Designing a minibinder for a YgiT family protein from Agathobacter

How does a small helical protein grip a surface that mixes oily side chains with charged, mostly acidic ones? Burying the first kind is favorable, but covering the second costs them their water unless the binder offers polar partners. That is the problem at this site, a long helix and a neighboring strand and loop on a putative zinc finger/helix-turn-helix protein of the YgiT family from Agathobacter.

Target sequence: MNIKEIRYTTGLSQRDFSNMFDIPISTLQKWEQGESSPTPYIIKLIANQLPIDNDNMLKIEDNNGKVYYYNREAGYLIDSIGTKIQIGEDLNGVKEKNLSLYVADLFESYYEIVDKFNRDCRLDKTEDIIWS

Starting binder: DERRRSRKKIIDIFDDVFKKGKELKKKGATKEEIEEVLKQQIEEYSKELPNPSFRSLADIFFQIIVKYFKN

Predicted complex (target, then binder):
Amino acid sequence: MNIKEIRYTTGLSQRDFSNMFDIPISTLQKWEQGESSPTPYIIKLIANQLPIDNDNMLKIEDNNGKVYYYNREAGYLIDSIGTKIQIGEDLNGVKEKNLSLYVADLFESYYEIVDKFNRDCRLDKTEDIIWS
Amino acid sequence: DERRRSRKKIIDIFDDVFKKGKELKKKGATKEEIEEVLKQQIEEYSKELPNPSFRSLADIFFQIIVKYFKN
Repeated sequence: MNIKEIRYTTGLSQRDFSNMFDIPISTLQKWEQGESSPTPYIIKLIANQLPIDNDNMLKIEDNNGKVYYYNREAGYLIDSIGTKIQIGEDLNGVKEKNLSLYVADLFESYYEIVDKFNRDCRLDKTEDIIWS
Repeated sequence: DERRRSRKKIIDIFDDVFKKGKELKKKGATKEEIEEVLKQQIEEYSKELPNPSFRSLADIFFQIIVKYFKN
């Protein structure tokens, strides 16, 4: 996992993450943008301070370069921004090429519903204020 | 394709659940009553989903919708 992926699993903003680990925010921003790279040792030290189970994570990459992780032992999927989906059956029987398509479709469905939910909430609040 | 059709079904389900929550709120249902009715509706729709992982997705969005109507 790179530093951006680690920060996303914590759910912390760049500011909060930089404050937690005493990393200058400009340094963290450069690392996440690819302008510079932390040494792998720094990444390992930061990961060791966090409850992250990196050893059981299968990396899954889709056709657009989006990265997901599958924890086979705990049975969840997680995206690069910390969205966790607990799955009701294991994916051990899924063929490898179909796995990335399946995972990407699942997360894209999640994102579409979240976007629609946010729009519906804004409309509901507007109706209550203006036309209630 | 088949994946696009599955997305439409899930979106329609959450539309129905959100609309139900709005109806219950307008009728003066308590937050606990709203939670119970929406839980039942999600469970019924989850049985019709073609994929077990989409059932897990329904559970996540149940929590999101219920949290919205609890506030």

However believable, the structures and binding effects here are computed and have not been measured. Each variant is compared with the working design, the best so far. All swaps are in the binder, which ends at position 71; every residue with a higher number is the target's.

1. Q: In the binder's third helix, Phe54 rests on the target's Leu106 and Ile65 on Phe117, while Tyr68 covers Phe117 and Cys121 and hydrogen-bonds to Asp124. What do F54Y, I65R and Y68E do together? A: The variant is expected to be a much weaker binder and is dropped. No reliable bound arrangement emerges, so its contacts are unknown. Plausibly, charges are poor neighbors for Phe117, and Asp124 repels the new glutamate.

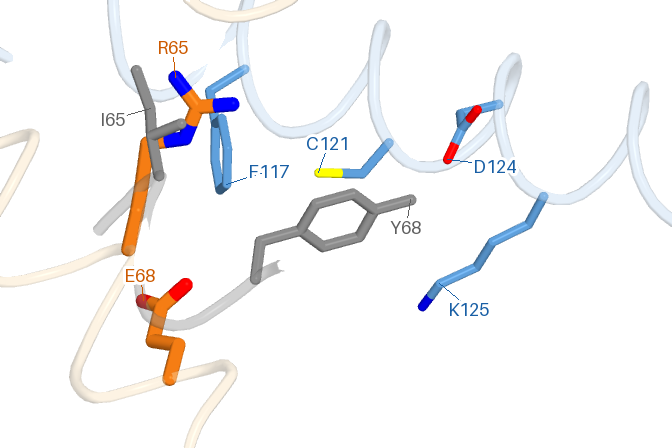
Y68E and I65R laid onto the earlier pose near Phe117, Cys121 and Asp124, with old side chains gray, new ones orange and target residues blue. Only one of the repeated predictions is pictured each time, with dashes for its possible hydrogen bonds; only those that persist from model to model count as bonds in the text.

2. Q: Ile10, in the first helix, contacts Ile113, and Ile64, in the third, contacts Phe117. What follows from I10L and I64L? A: The pair is predicted to strengthen binding and enters the working design. Both leucines keep the old partners, and Phe14 gains contact with Lys116. Moving a side-chain branch may improve the hydrophobic fit, though the contacts say little about why or which swap matters.

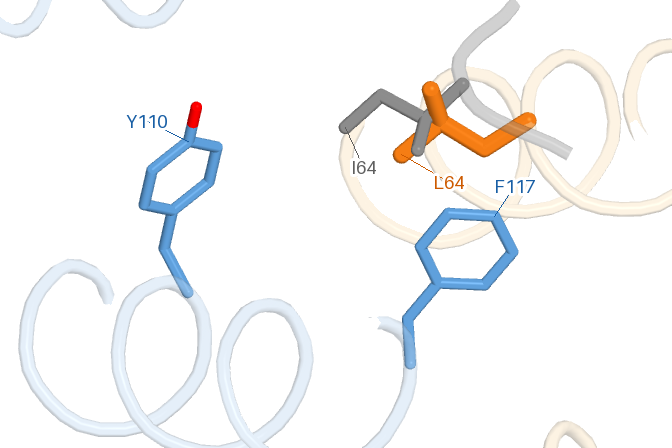
I64L beside the target's Tyr110 and Phe117.

3. Q: Lys26 only grazes Glu127, Phe54 brushes Asp105, Leu106 and Ser109, and Ile65 lies against Phe117. How does a variant with K26E, F54Y and I65S fare? A: Predicted binding is about the same, and the working design stays. Tyr54 hydrogen-bonds to Asp105, Ser65 hardly reaches Phe117, and Glu26 has no lasting partner. A polar gain may offset lost packing, or each change may matter little.

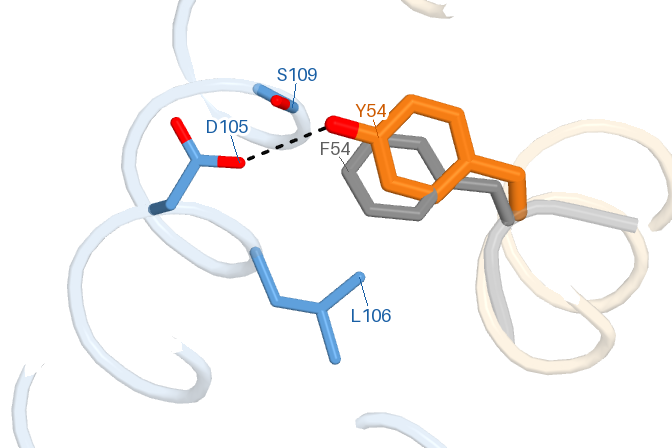
F54Y with the target's Asp105, Leu106 and Ser109.

4. Q: Phe14 sits against Ile113, Lys116 and Phe117; Leu57 against Ile85, Leu106 and Tyr110; and Phe61 against Tyr110, Ile113 and Val114. What is the effect of F14Y, L57I and F61I? A: This variant is expected to be a stronger binder, and all three swaps carry forward. Tyr14 keeps the ring's contacts and adds a hydrogen bond to Asp120. Ile57 retains its partners, while Ile61 gives up Val114. A tyrosine seems well suited to the border between oily and acidic surface, but its contribution is not isolated.

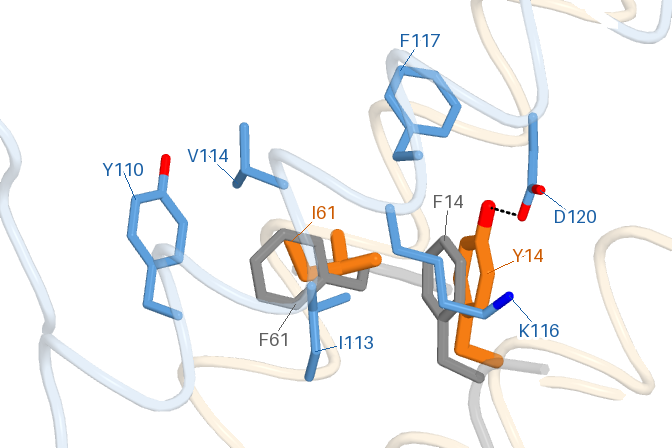
F14Y and F61I near the target's Tyr110, Ile113, Phe117 and Asp120.

5. Q: Glu48, in the second helix, has no persistent contact with the target. Does E48L matter? A: Binding is predicted to be essentially unchanged, so the swap is left out. The leucine finds no partner either, and presumably cannot help without target surface to bury.

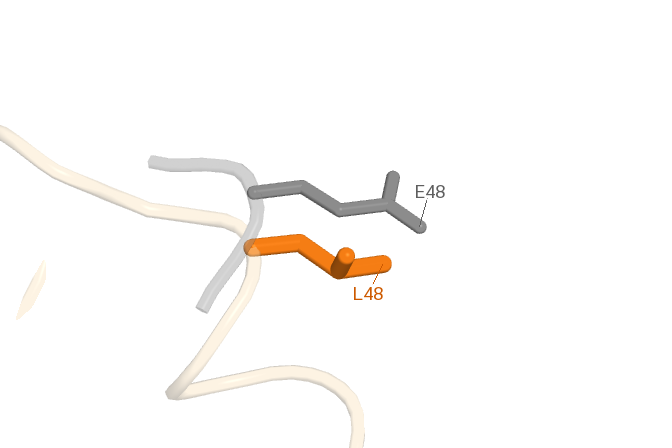
E48L, with no target residue close enough to draw.

6. Q: Along the first helix, Tyr14 bonds to Asp120, Asp15 forms a salt bridge with Lys116 while lying near Asp120, and Phe18 spans Phe117, Asp120, Cys121 and Asp124. What comes of Y14L, D15L and F18N? A: They are predicted to weaken binding greatly and are discarded. The variant has no dependable modelled pose. Losing both rings and the salt bridge probably outweighs any relief of repulsion between Asp15 and Asp120.

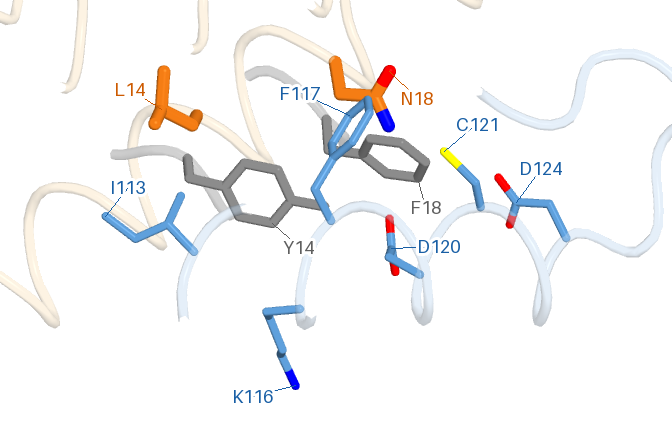
F18N and Y14L near the target's Lys116, Phe117, Asp120 and Cys121.

7. Q: Ile11 leans on Ile113 and Lys116, and Pro52, at the start of the third helix, touches Gly88. What happens with I11K and P52Y? A: Expected binding hardly moves, and the working design is retained. Lys11 makes a salt bridge with Glu112, and Tyr52 stretches along Gln86, Ile87 and Gly88. These gains may be cancelled by lost packing, including Ile11's own and that of Ile61 on Tyr110.

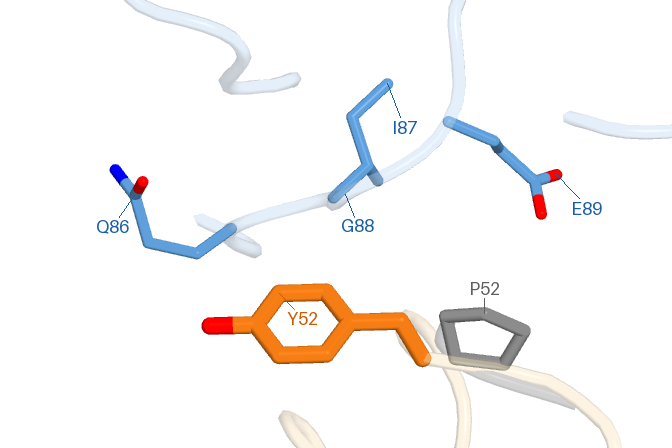
P52Y alongside the target's Gln86, Ile87 and Gly88.

8. Q: Phe54 contacts Leu106 and Ser109, Ile57 nestles among Ile85, Leu106 and Tyr110, and Phe69 skims Asp124. How do F54Y, I57V and F69R play out? A: The result is expected to be a weaker binder and is set aside. The binder shifts: Arg69 meets Trp131, while Leu10 leaves Ile113 and Phe18 leaves Cys121. Tyr54 again bonds to Asp105. Val57 keeps the same neighbors but may fill the space less well, or Arg69 may favor the displaced pose.

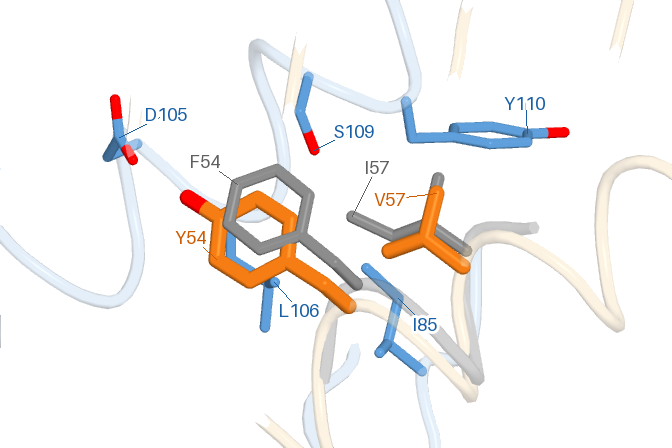
I57V and F54Y by the target's Ile85, Asp105, Leu106 and Tyr110.

9. Q: With Phe54 still on Leu106 and Ser109, what does F54Y do alone? A: It leaves predicted binding about level and is not adopted. The hydroxyl bonds to Asp105, but Arg3 loses its salt bridge to that residue, so one interaction may simply replace another. This points to I57V, F69R or their combination as the trouble in variant 8.

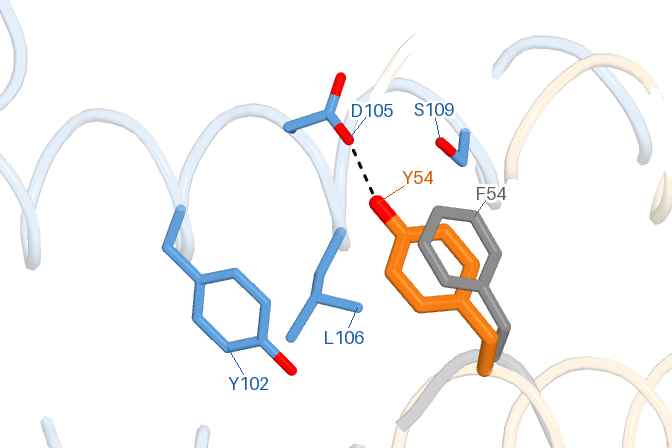
F54Y near the target's Tyr102, Asp105, Leu106 and Ser109.

10. Q: Ile11 contacts Ile113 and Lys116, Pro52 contacts Gly88, and Ile60 touches Ile85 and Tyr110. What if I11K and P52Y are joined by I60L? A: The combination is predicted to strengthen binding and becomes the working design. Lys11 pairs with Glu112, and Tyr52 lies along Gln86 to Gly88. Leu60 leaves Ile85 but stays on Tyr110, which Leu64 now reaches too. Only I60L separates this from variant 7, so it earns the credit in this setting, perhaps through snugger packing around Tyr110.

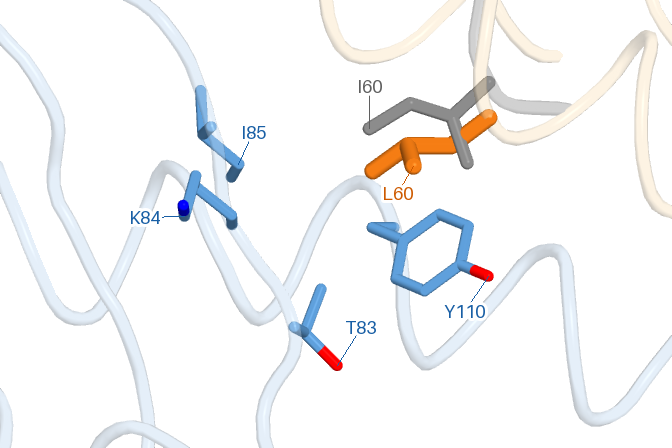
I60L with the target's Ile85 and Tyr110.

11. Q: Arg7 forms salt bridges with Asp105 and Glu112 and a hydrogen bond with Ser109. Phe18 covers Phe117, Asp120 and Cys121, and Ile61 touches Ile113. What do R7N, F18H and I61V bring? A: A far weaker binder is expected, and none is kept. Asn7 holds only Ser109. His18 bonds to Asp124 but abandons Phe117 and Cys121, and Lys25 loses its salt bridges. Val61 still meets Ile113. The likely cost is lost charge pairing together with lost hydrophobic cover.

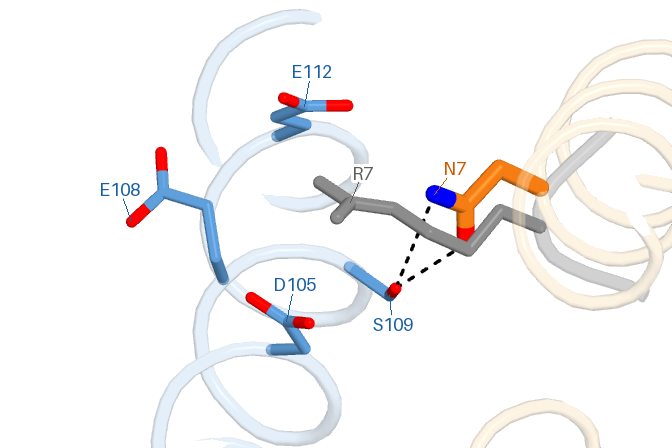
R7N facing the target's Asp105, Glu108, Ser109 and Glu112.

12. Q: Lys26 has no regular partner, Tyr52 lines Gln86 to Gly88, and Ile57 sits among Ile85, Leu106 and Tyr110. What results from K26P, Y52F and I57F? A: These swaps are predicted to weaken binding sharply, so the working design stands. Phe52 loses Gln86, Phe57 adds Ser109, and Arg7's bridge to Glu112 breaks. Pro26 contacts nothing on the target, but proline may distort the first helix, and the ring at 57 may be too bulky.

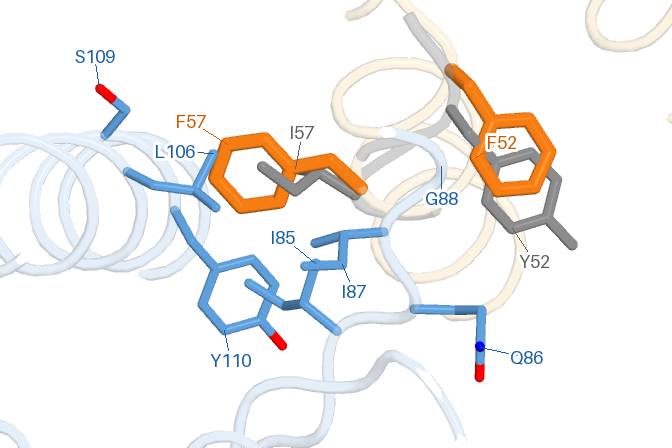
I57F and Y52F near the target's Ile85, Ile87, Gly88, Leu106 and Tyr110.

13. Q: Tyr14 covers Ile113, Lys116 and Phe117 and bonds to Asp120, while Lys25 pairs with Asp124 and Asp128. What about Y14I with K25H? A: The variant is expected to be a weaker binder and goes no further. Ile14 only just reaches Ile113, and His25 makes no stable contact. Isoleucine seems too short to replace the ring, and histidine, being mostly neutral, is a poor stand-in for lysine. Either could account for the decline.

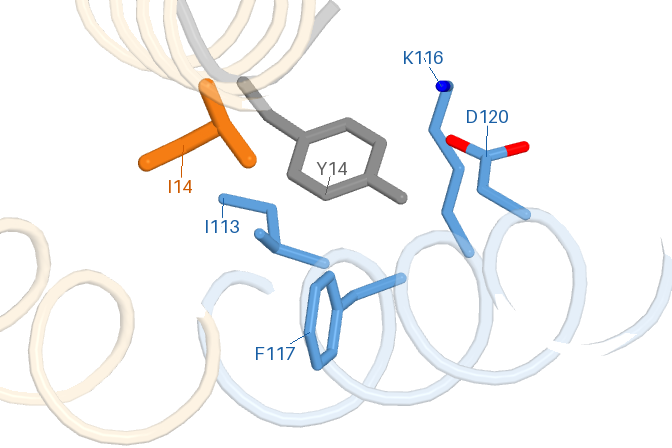
Y14I opposite the target's Ile113, Lys116, Phe117 and Asp120.

14. Q: Asn51, in the loop before the third helix, makes only glancing contact with Glu89 and Tyr102. What does N51L do? A: It is predicted to strengthen binding and joins the working design. Leu51 rests against Asp90, which now hydrogen-bonds to the backbone of Tyr52 and to both backbone and side chain of Ser53. Leucine is no natural partner for an acid, so it may act by settling the loop against the target.

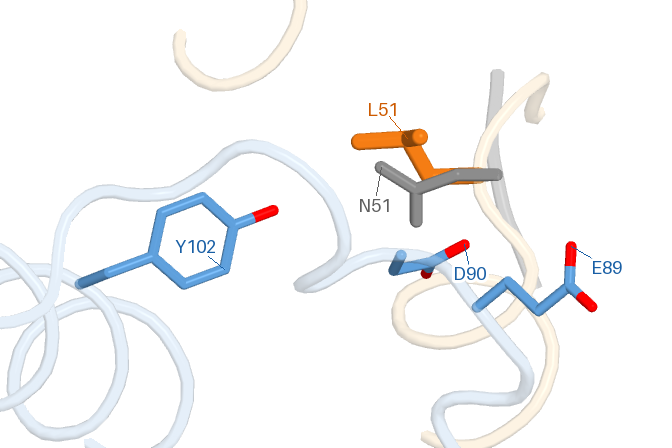
N51L by the target's Glu89, Asp90 and Tyr102.

15. Q: Arg3 touches Tyr102 and pairs with Asp105, Arg7 bridges Asp105 and Glu112, and Leu64 contacts Tyr110 and Phe117. What is the outcome of R3K, R7G and L64A? A: A much weaker binder is expected, and the variant is passed over. Lys3 preserves the salt bridge, but Gly7 has no steady contact and Ala64 loses Tyr110. Leu51 also leaves Asp90. Stripping the side chains at 7 and 64 is the likelier cause, and glycine may loosen the helix too.

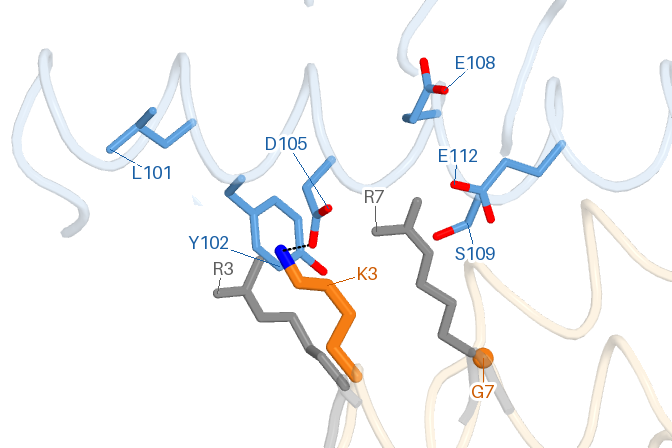
R3K and R7G near the target's Tyr102, Asp105, Ser109 and Glu112.

16. Q: Tyr52 runs along Gln86, Ile87 and Gly88, with its backbone bonded to Asp90. How does Y52E fare? A: Predicted binding is little changed, and tyrosine stays. Glu52 still contacts Ile87 and Gly88 and bonds to the Gly88 backbone. Contacts with Asp90 are lost, while Ser53 gains a bond to Glu89. This edge apparently accepts alternative polar arrangements, so the Asp90 bonds may not fully explain variant 14.

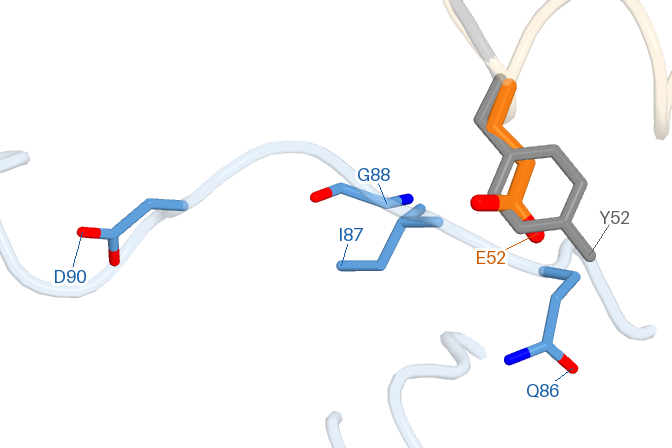
Y52E beside the target's Gln86, Ile87, Gly88 and Asp90.

17. Q: Leu10 lightly touches Ser109 and Ile113, and Tyr68 lies on Phe117, Cys121 and Asp124, hydrogen-bonding to the last. What do L10F and Y68W produce? A: The pair is predicted to weaken binding substantially and is not carried forward. Phe10 packs against Ile113, and Trp68 keeps Phe117, Cys121 and the hydrogen bond. However, Arg7 loses Glu108 and its bridge to Glu112. Extra bulk may nudge the first helix out of place, though the contacts explain so large a drop only partly.

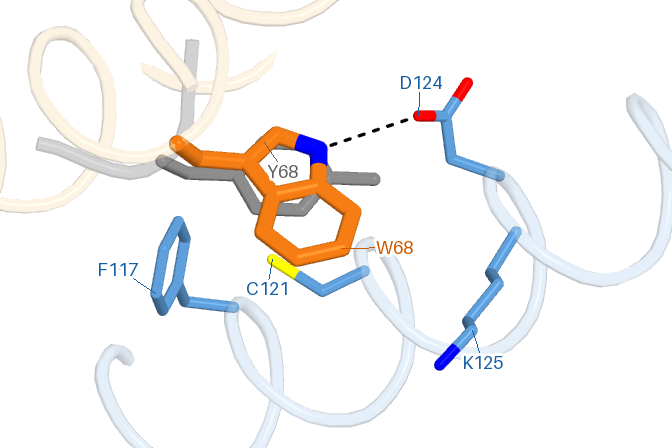
Y68W with the target's Phe117, Cys121, Asp124 and Lys125.

The best design overall is variant 14, which carries I10L, I11K, F14Y, N51L, P52Y, L57I, I60L, F61I and I64L. It has a confidently modelled interface and is expected to be a far stronger binder than the starting design.

Final binder: DERRRSRKKLKDIYDDVFKKGKELKKKGATKEEIEEVLKQQIEEYSKELPLYSFRSIADLIFQLIVKYFKN

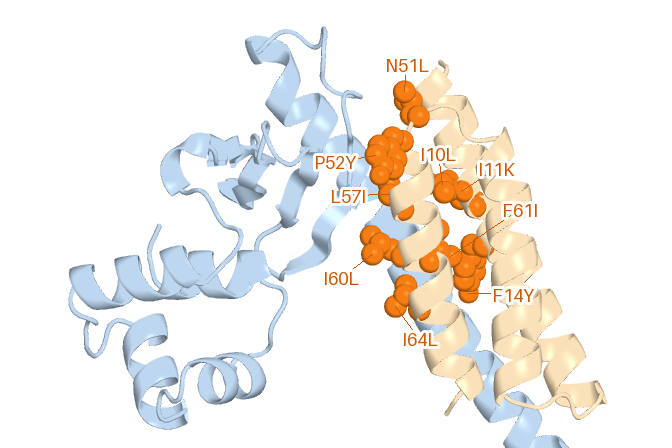
The final complex, with the target pale blue, the binder pale orange and side chains that differ from the start as orange spheres.

What does this target want? The predictions favor medium-sized aliphatic side chains on its hydrophobic stripe: binder Ile57, Leu60, Ile61, Leu64 and Ile65 against target Ile85, Leu106, Tyr110, Ile113 and Phe117. They favor rings at 14, 18 and 68 around Phe117, with the tyrosine hydroxyls reaching Asp120 and Asp124. The acidic border suits long, positive side chains: Arg3 and Arg7 toward Asp105, Arg7 and Lys11 toward Glu112, and Lys25 toward Asp124 and Asp128. Leucine is preferred to asparagine at 51, whereas 48, 52 and 54 look tolerant of the single swaps tried.

The predictions argue against shortening Arg7, removing the rings at 14 and 18, placing charges at 65 and 68, putting proline or glycine in the first helix, and enlarging 10, 57 or 68. These warnings come from combined swaps, so each is an inference about an individual position.